# Side-chain edits in a minibinder for a glycine cleavage system H protein

The starting design is a helical minibinder of 91 residues that lays its first two helices against strands and loops of the probable glycine cleavage system H protein from Natronomonas pharaonis.

Target: MSFDVPADRRYLESHEWAQPDDDVVRVGITDFAQDELGDIVFVELPSVGDRIEHEAEFGVIESIKAVSDLYAPVSGEVVAVNDDLEDAPELVNDDPFGDGWLLEVEADGDDYESLLTADEYEAQIA

Starting design: SSEKYREFVSALSEIVRETKKEIKDKELLRKVHKRIMELVHENIDRLPPEEVLDKIEDFLKEAREKIPDFREDFEKIIKVVRRIREKLARR

Structure prediction before any mutation:
Amino acid sequence: MSFDVPADRRYLESHEWAQPDDDVVRVGITDFAQDELGDIVFVELPSVGDRIEHEAEFGVIESIKAVSDLYAPVSGEVVAVNDDLEDAPELVNDDPFGDGWLLEVEADGDDYESLLTADEYEAQIA
Amino acid sequence: SSEKYREFVSALSEIVRETKKEIKDKELLRKVHKRIMELVHENIDRLPPEEVLDKIEDFLKEAREKIPDFREDFEKIIKVVRRIREKLARR
Repeated sequence: MSFDVPADRRYLESHEWAQPDDDVVRVGITDFAQDELGDIVFVELPSVGDRIEHEAEFGVIESIKAVSDLYAPVSGEVVAVNDDLEDAPELVNDDPFGDGWLLEVEADGDDYESLLTADEYEAQIA
Repeated sequence: SSEKYREFVSALSEIVRETKKEIKDKELLRKVHKRIMELVHENIDRLPPEEVLDKIEDFLKEAREKIPDFREDFEKIIKVVRRIREKLARR
């Protein structure tokens, strides 16, 4: 039917979202992406202190059906990782915009402004 | 059954976790992990979950014999697969 696409964040064409909160940007995958992937069994993420770069691979997400690279919506230092995903990777399926978040970045550029708005992203996946 | 499928997804996550825990050689880990996921992807729509687990176990046993330096590591992973297989077989 239709997928949820919250307006309070922006999106990469590769289906990652970025949600700013003060100086920290939270990153995850969309409802569309988790549906396309199917049941998720493993998520490989960088460590706190690692750096990620806009549109570069930062991790891997694996489902019963497929393996997909994760691309960074913004550049910066990783300041938090969702440790719940080690034992409960299905959180990404169940709550992709909430408890299924992947990591948080202290962003150090203006990459967020180049990301798709919710309306632009919704048009892409339609 | 969908209950068996959901149990299999959880089981696969546990098997993947154990594999990454036990195999410290990064190149071997990549190959073993890739093969496990290939077996799942090739068979999940064709076979019942317990038969997919059987294929994973058979692969791990073969790897154990071909790569004796990692015999103990493979034995630990095989034990997890067998425990899960027994749980899925009980009704």

On binder helix 1, Tyr5, Phe8 and Val9 together cover target loop residues Asp39 and Ile64. Binder Leu12 and Ser13 meet target Val41, binder Val16 and Lys20 rest on target Phe42, and binder Arg17 forms a salt bridge with target Asp87. On helix 2, His33 hydrogen-bonds to target Glu62 and His41 to the backbone of target Ser63. Binder Val40 and Ile44 also touch target Ile64.

All structures and binding effects here are computed estimates, presumably reasonable but not measured. Each step edits the best binder so far, called the parent sequence.

## Step 1: Val40Trp + His41Asp

With Val40Trp + His41Asp on helix 2, predicted binding goes down. Neither new residue keeps a steady contact, and the binder shifts, losing packing against target Asp39 and Ile64. Tryptophan may be too bulky, or aspartate may be repelled by target Glu62. Neither edit is kept.

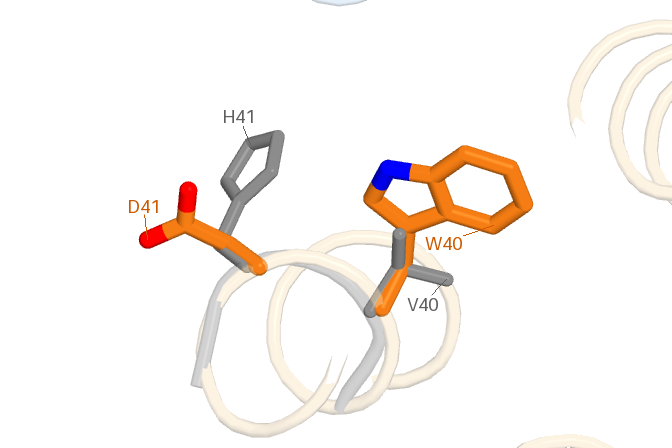
His41Asp + Val40Trp, with the old binder overlaid on the new pose, old side chains gray and new ones orange; target residues, otherwise blue, are too distant to appear. Each close-up shows one of several predicted models, with close polar atoms joined by dashes; the discussion ignores those that don't recur across predictions.

## Step 2: His41Arg

Predicted binding after His41Arg is stronger. Arginine keeps the hydrogen bond to the target's Ser63 backbone, adds one to its Ile64 backbone and forms a salt bridge with its Glu62. A long, positive hydrogen-bond donor appears to suit this combination of an acid and exposed backbone. The edit is carried forward.

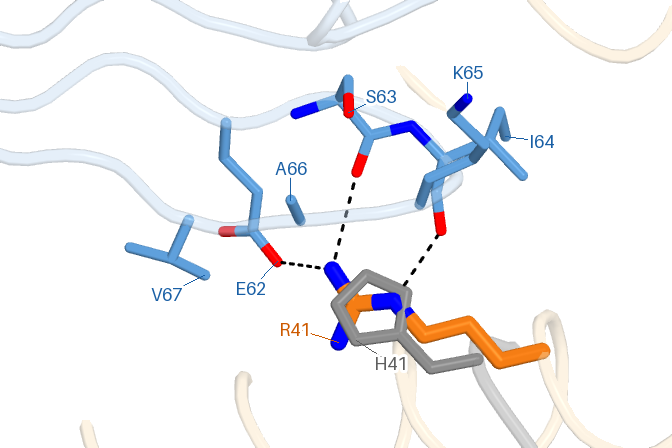
His41Arg beside target residues Glu62 through Val67.

## Step 3: Val9Tyr + Arg41Asn

Modelled affinity after Val9Tyr + Arg41Asn is greatly reduced, and the edits are dropped. No reliable binding arrangement emerges. Asparagine cannot reproduce the salt bridge to target Glu62, and tyrosine may crowd the space valine fills against target Asp39 and Ile64. Either could be responsible.

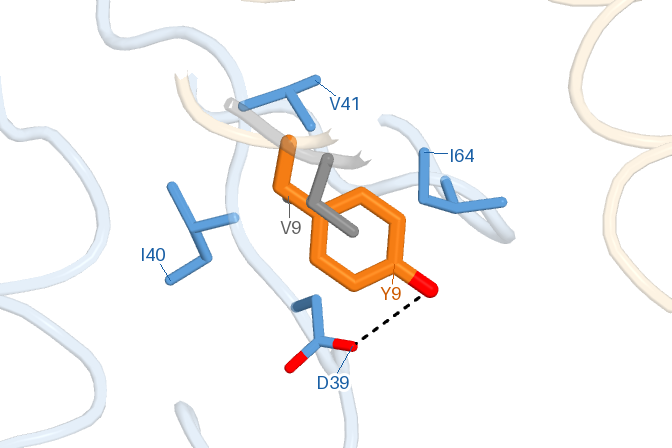
Val9Tyr with target Asp39, Ile40, Val41 and Ile64.

## Step 4: Val9His

Put simply, Val9His is predicted to make the binder hold much less tightly. Histidine still touches target Asp39 and Ile64 and even hydrogen-bonds to Asp39, but binder Tyr5 and Ser13 lose their own hydrogen bonds to the target. The larger, polar ring probably disturbs the seating of helix 1. Valine stays.

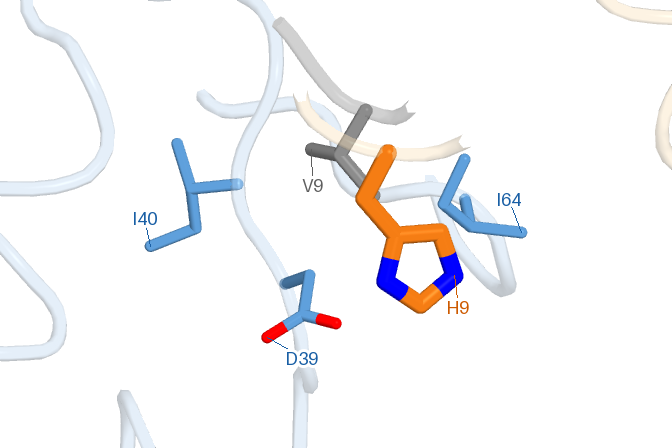
Val9His with target Asp39, Ile40 and Ile64.

## Step 5: Ser1Glu + Arg41His

Between the parent sequence and the Ser1Glu + Arg41His variant, the better predicted binder is the parent, which is retained. Binder position 1 makes no steady contact in either form. His41 bonds to the backbone of target Ile64 but lacks the salt bridge to target Glu62, the likely cost given step 2.

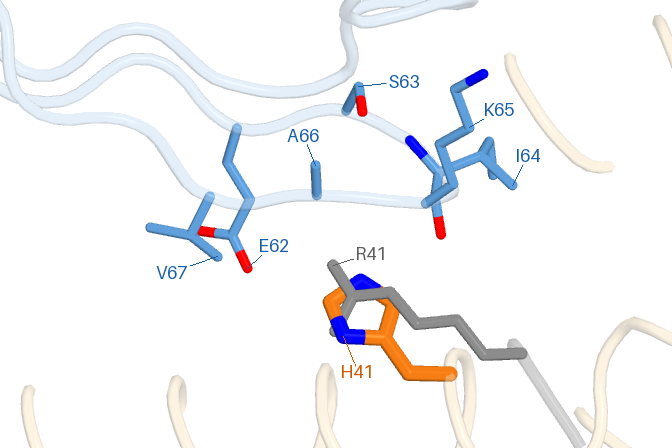
Arg41His beside target residues Glu62 through Val67.

## Step 6: Ser13Ala + Met37Arg + Arg41Glu

The computed effect of Ser13Ala + Met37Arg + Arg41Glu on binding is a reduction. Binder Arg37 takes over the salt bridge to target Glu62, while Glu41 makes no lasting contact and Ala13 loses serine's hydrogen bond to target Val41. Relocating the charge apparently fails to offset the lost backbone bonds, and the parent sequence stands.

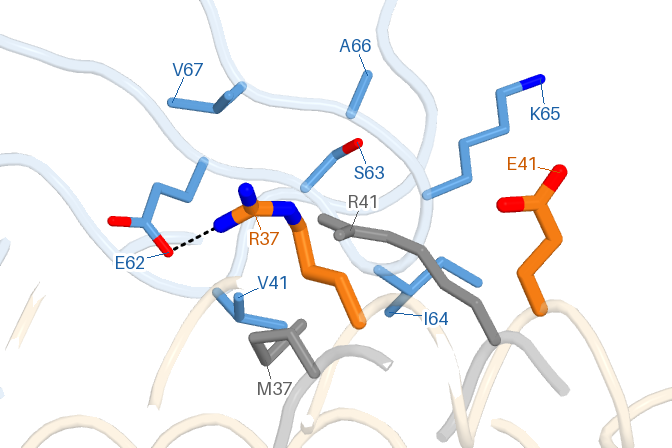
Met37Arg + Arg41Glu with target Val41 and Glu62 through Val67.

## Step 7: Val16Thr

With Val16Thr on the binder, predicted binding falls. In helix 1, valine lies against target Val41 and Phe42, whereas threonine keeps only Phe42. The two side chains are similar in shape, so the likely penalty is a hydroxyl placed on a nonpolar patch. The edit is discarded.

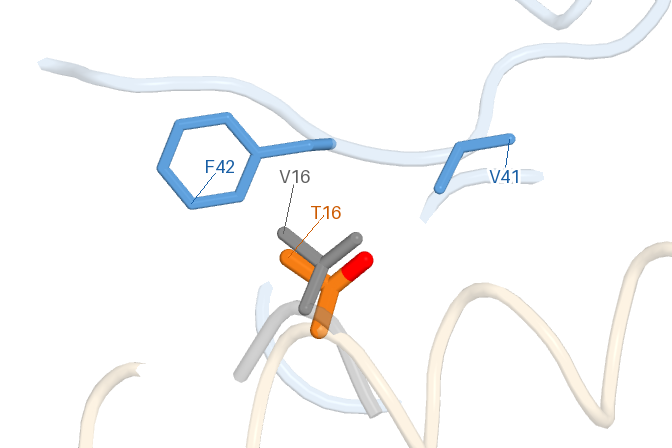
Val16Thr with target Val41 and Phe42.

## Step 8: Ser13Ile

Binding after Ser13Ile is expected to be stronger. Isoleucine gives up the hydrogen bond to the backbone of target Val41, but still rests against that residue and also reaches target Pro89. Covering these nonpolar groups seems worth more than the polar bond. Ile13 joins the parent sequence.

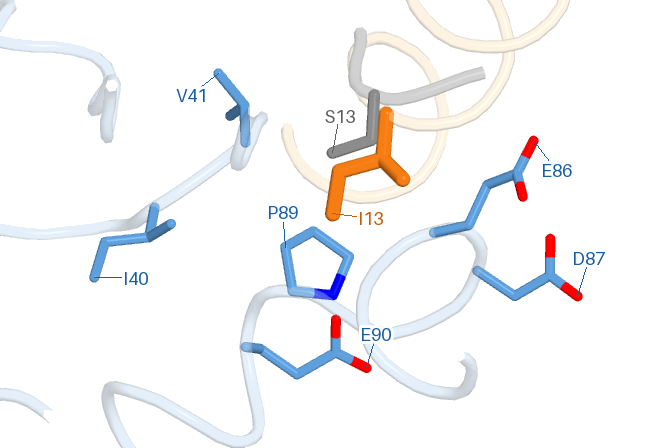
Ser13Ile among target residues including Val41, Asp87 and Pro89.

## Step 9: Val16Met + Lys20Glu

Predicted affinity after Val16Met + Lys20Glu is improved, and both edits are kept. Methionine maintains contact with target Phe42, and glutamate lies against the same ring, which lysine only grazes. Binder Arg30 gains a salt bridge to target Glu44, while binder His33 and Met37 lose contact with target Glu62. Better coverage of Phe42 may explain the gain, though neither edit is tested alone.

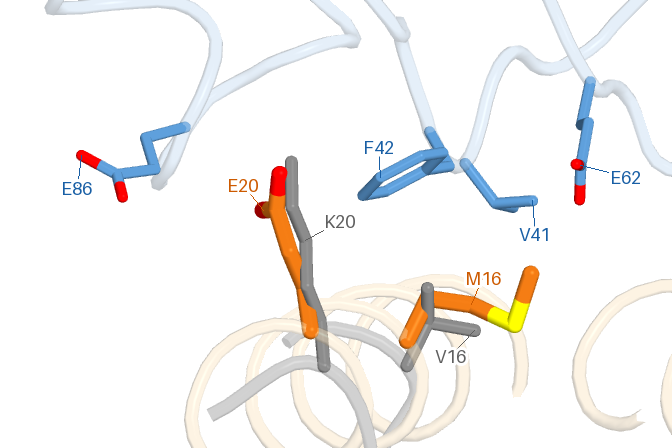
Val16Met + Lys20Glu with target Val41, Phe42, Glu62 and Glu86.

## Step 10: Thr19Val + His33Val + Val81Ala

In short, Thr19Val + His33Val + Val81Ala tightens modelled binding. Binder Val33 touches target Phe42 and Glu62, where histidine reaches only Phe42, and binder Tyr5 and Phe8 gain contact with target Ile64. Binder positions 19 and 81 make no steady target contact but could affect how the helices settle, so credit cannot be assigned. All three edits are carried forward.

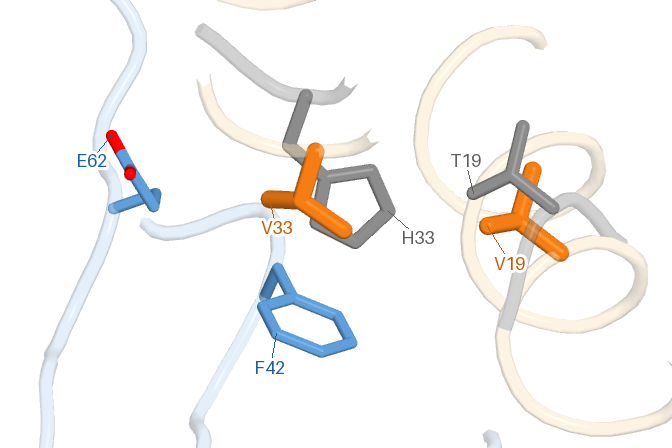
His33Val + Thr19Val with target Phe42 and Glu62.

## Step 11: Lys21Arg + Arg41Asn

Of the parent sequence and the Lys21Arg + Arg41Asn variant, the parent is predicted to bind far better and is retained. Binder Arg21 gains a salt bridge to target Asp87. Asn41, however, keeps only the backbone bond to target Ile64, losing the links to target Glu62, Ser63 and Ala66. That loss is the more plausible cause.

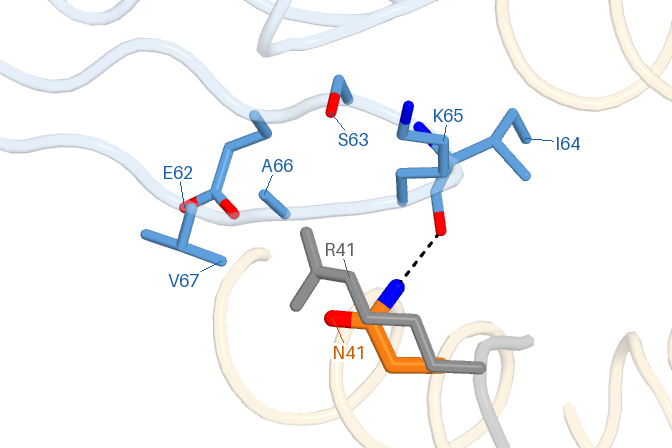
Arg41Asn beside target residues Glu62 through Val67.

## Step 12: Ile13Ala + Arg41Leu + Arg71Lys

The predicted effect of Ile13Ala + Arg41Leu + Arg71Lys is a large reduction in binding, and none is kept. The binder cannot be placed with confidence. Alanine probably falls short of target Pro89, and leucine cannot supply arginine's charge or side-chain hydrogen bonds. Binder Arg71, on helix 4, has no steady contact to lose.

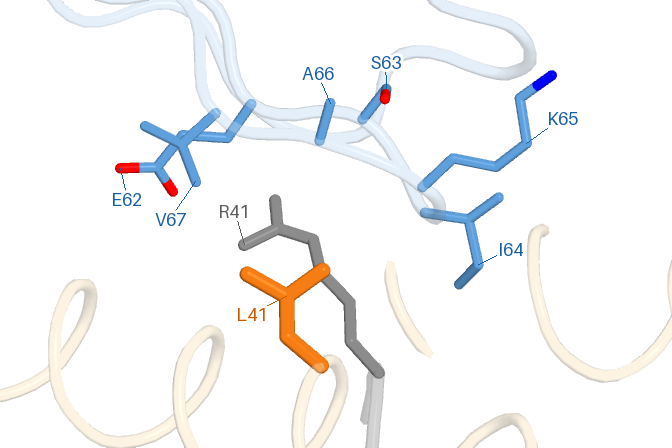
Arg41Leu beside target residues Glu62 through Val67.

## Step 13: Val33Phe

With Val33Phe on helix 2, computed binding drops sharply. The ring touches target Phe42 but not Glu62. Helix 1 gains contacts with target Val41 and Glu86, yet its first turns lose packing on target Ile64 and the salt bridge from binder Arg6 to target Asp39. The added bulk may tilt the binder, and valine stays.

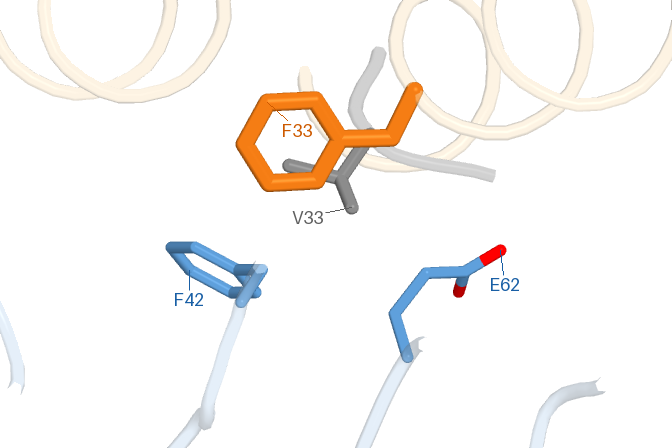
Val33Phe with target Phe42 and Glu62.

## Step 14: Arg17Asn

Predicted binding after Arg17Asn is much weaker. In the parent sequence, this helix 1 arginine lies against target Asp87 and pairs with its charge. With the short, neutral asparagine, the binder's position becomes uncertain, suggesting that the salt bridge is an anchor. Arginine is retained.

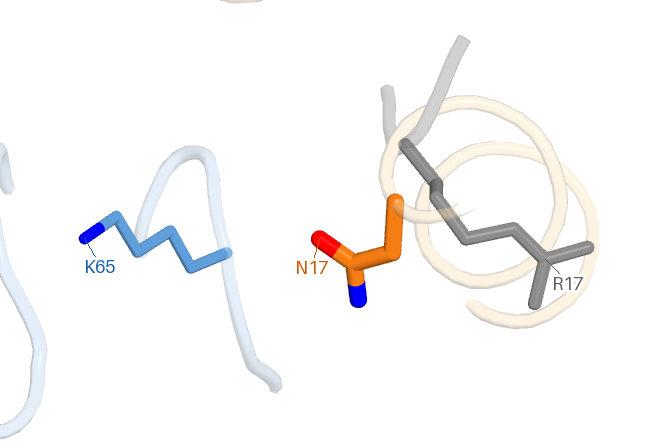
Arg17Asn, with the old binder overlaid on the new pose and target Lys65 drawn.

## Step 15: Ile44Val

Modelled affinity after Ile44Val is essentially unchanged. In the binder loop after helix 2, isoleucine only brushes target Ile64, while valine rests against it. This contact appears to matter little, and the edit is not adopted.

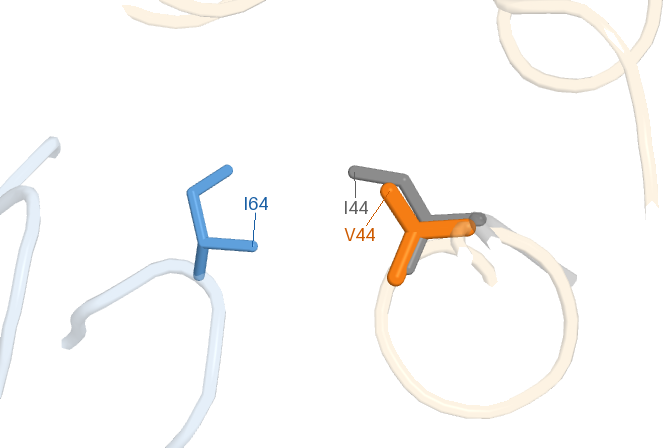
Ile44Val with target Ile64.

## Step 16: Ile13Ser

Put simply, Ile13Ser is expected to loosen binding greatly. Serine lacks the nonpolar bulk that covers target Val41 and Pro89, and no dependable complex results. Earlier designs dock with serine here, so the interface may have come to rely on isoleucine, which stays.

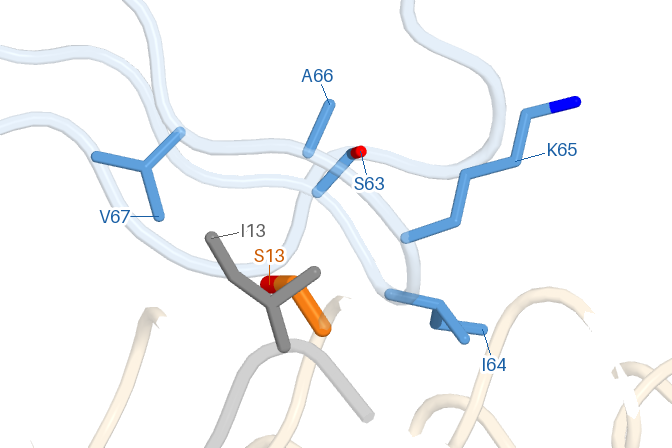
Ile13Ser, with the old binder overlaid on the new pose and target Ser63 through Val67 drawn.

## Step 17: Ile13Val + Val33His + Asp54Glu

Comparing the parent sequence with the Ile13Val + Val33His + Asp54Glu variant, predicted binding favors the parent. Binder Val13 still reaches target Val41 and Pro89, His33 lacks valine's contact with target Glu62, and position 54 makes no steady contact. Helix 1 loses contacts with target Asp39 and Ile64 as in step 13, hinting that a ring at position 33 is again responsible. The edits are dropped.

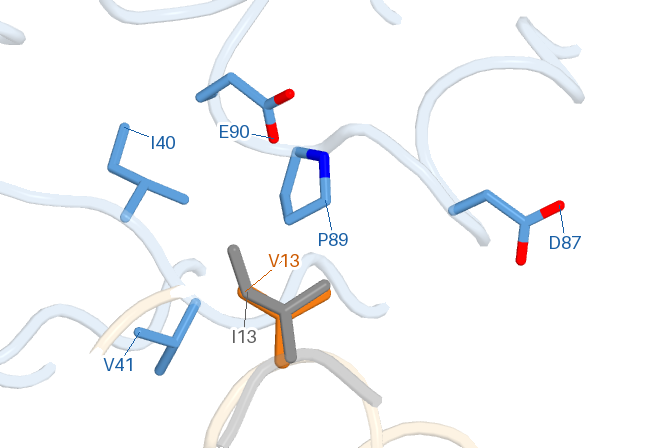
Ile13Val among target residues including Val41, Asp87 and Pro89.

## Step 18: Met37Lys

The computed effect of Met37Lys on binding is a large reduction. Methionine extends from helix 2 onto target Val41 and Glu62, whereas lysine yields no trustworthy placement. A charge beside target Val41 may be costly, although arginine here pairs with Glu62 in the differently edited binder of step 6. Methionine is kept.

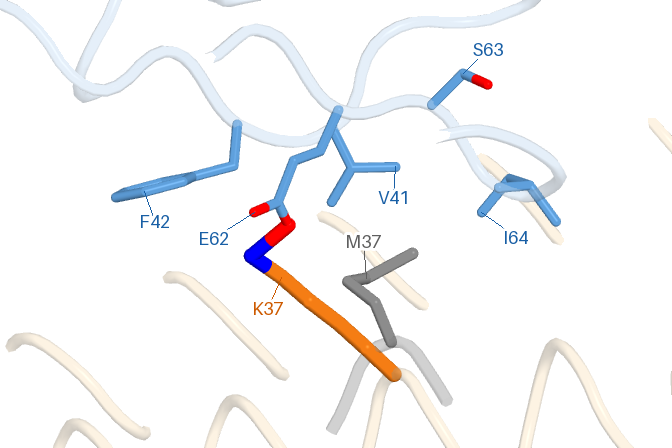
Met37Lys with target Val41, Phe42 and Glu62 through Ile64.

## The final design and what the target favors

The best design carries Ser13Ile + Val16Met + Thr19Val + Lys20Glu + His33Val + His41Arg + Val81Ala. It is predicted to bind far better than the starting design, with a confidently modelled interface.

Final design: SSEKYREFVSALIEIMREVEKEIKDKELLRKVVKRIMELVRENIDRLPPEEVLDKIEDFLKEAREKIPDFREDFEKIIKVARRIREKLARR

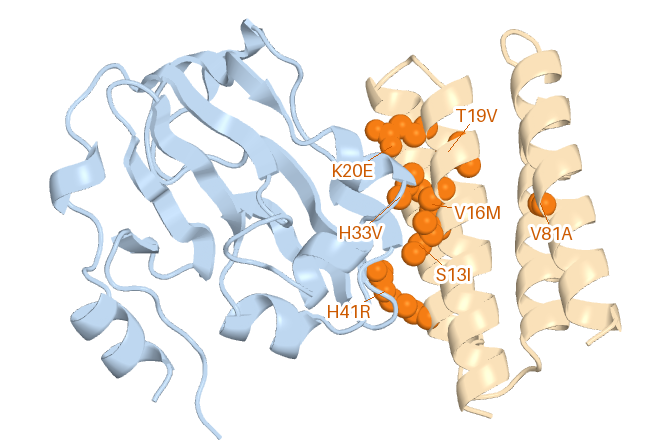
The final complex, with the target pale blue, the binder pale orange and side chains that differ from the start as orange spheres.

The predictions favor a nonpolar center over target Val41, Phe42 and Pro89, supplied by binder Leu12, Ile13, Met16, Val33 and Met37. Long, positive side chains flank it: binder Arg17 pairs with target Asp87, and binder Arg41 engages target Glu62 and the adjoining backbone. Binder Arg6 and Arg30 add salt bridges to target Asp39 and Glu44, though neither is tested by an edit. Compact valines are favored at binder position 9, against target Asp39 and Ile64, and at position 33.

The predictions disfavor rings at those two valine positions, small polar residues at binder positions 13 and 16, lysine at 37, and shorter or uncharged replacements for Arg17 and Arg41. They also argue against adding a hydrogen bond or salt bridge at the expense of the contacts that already seat the two helices.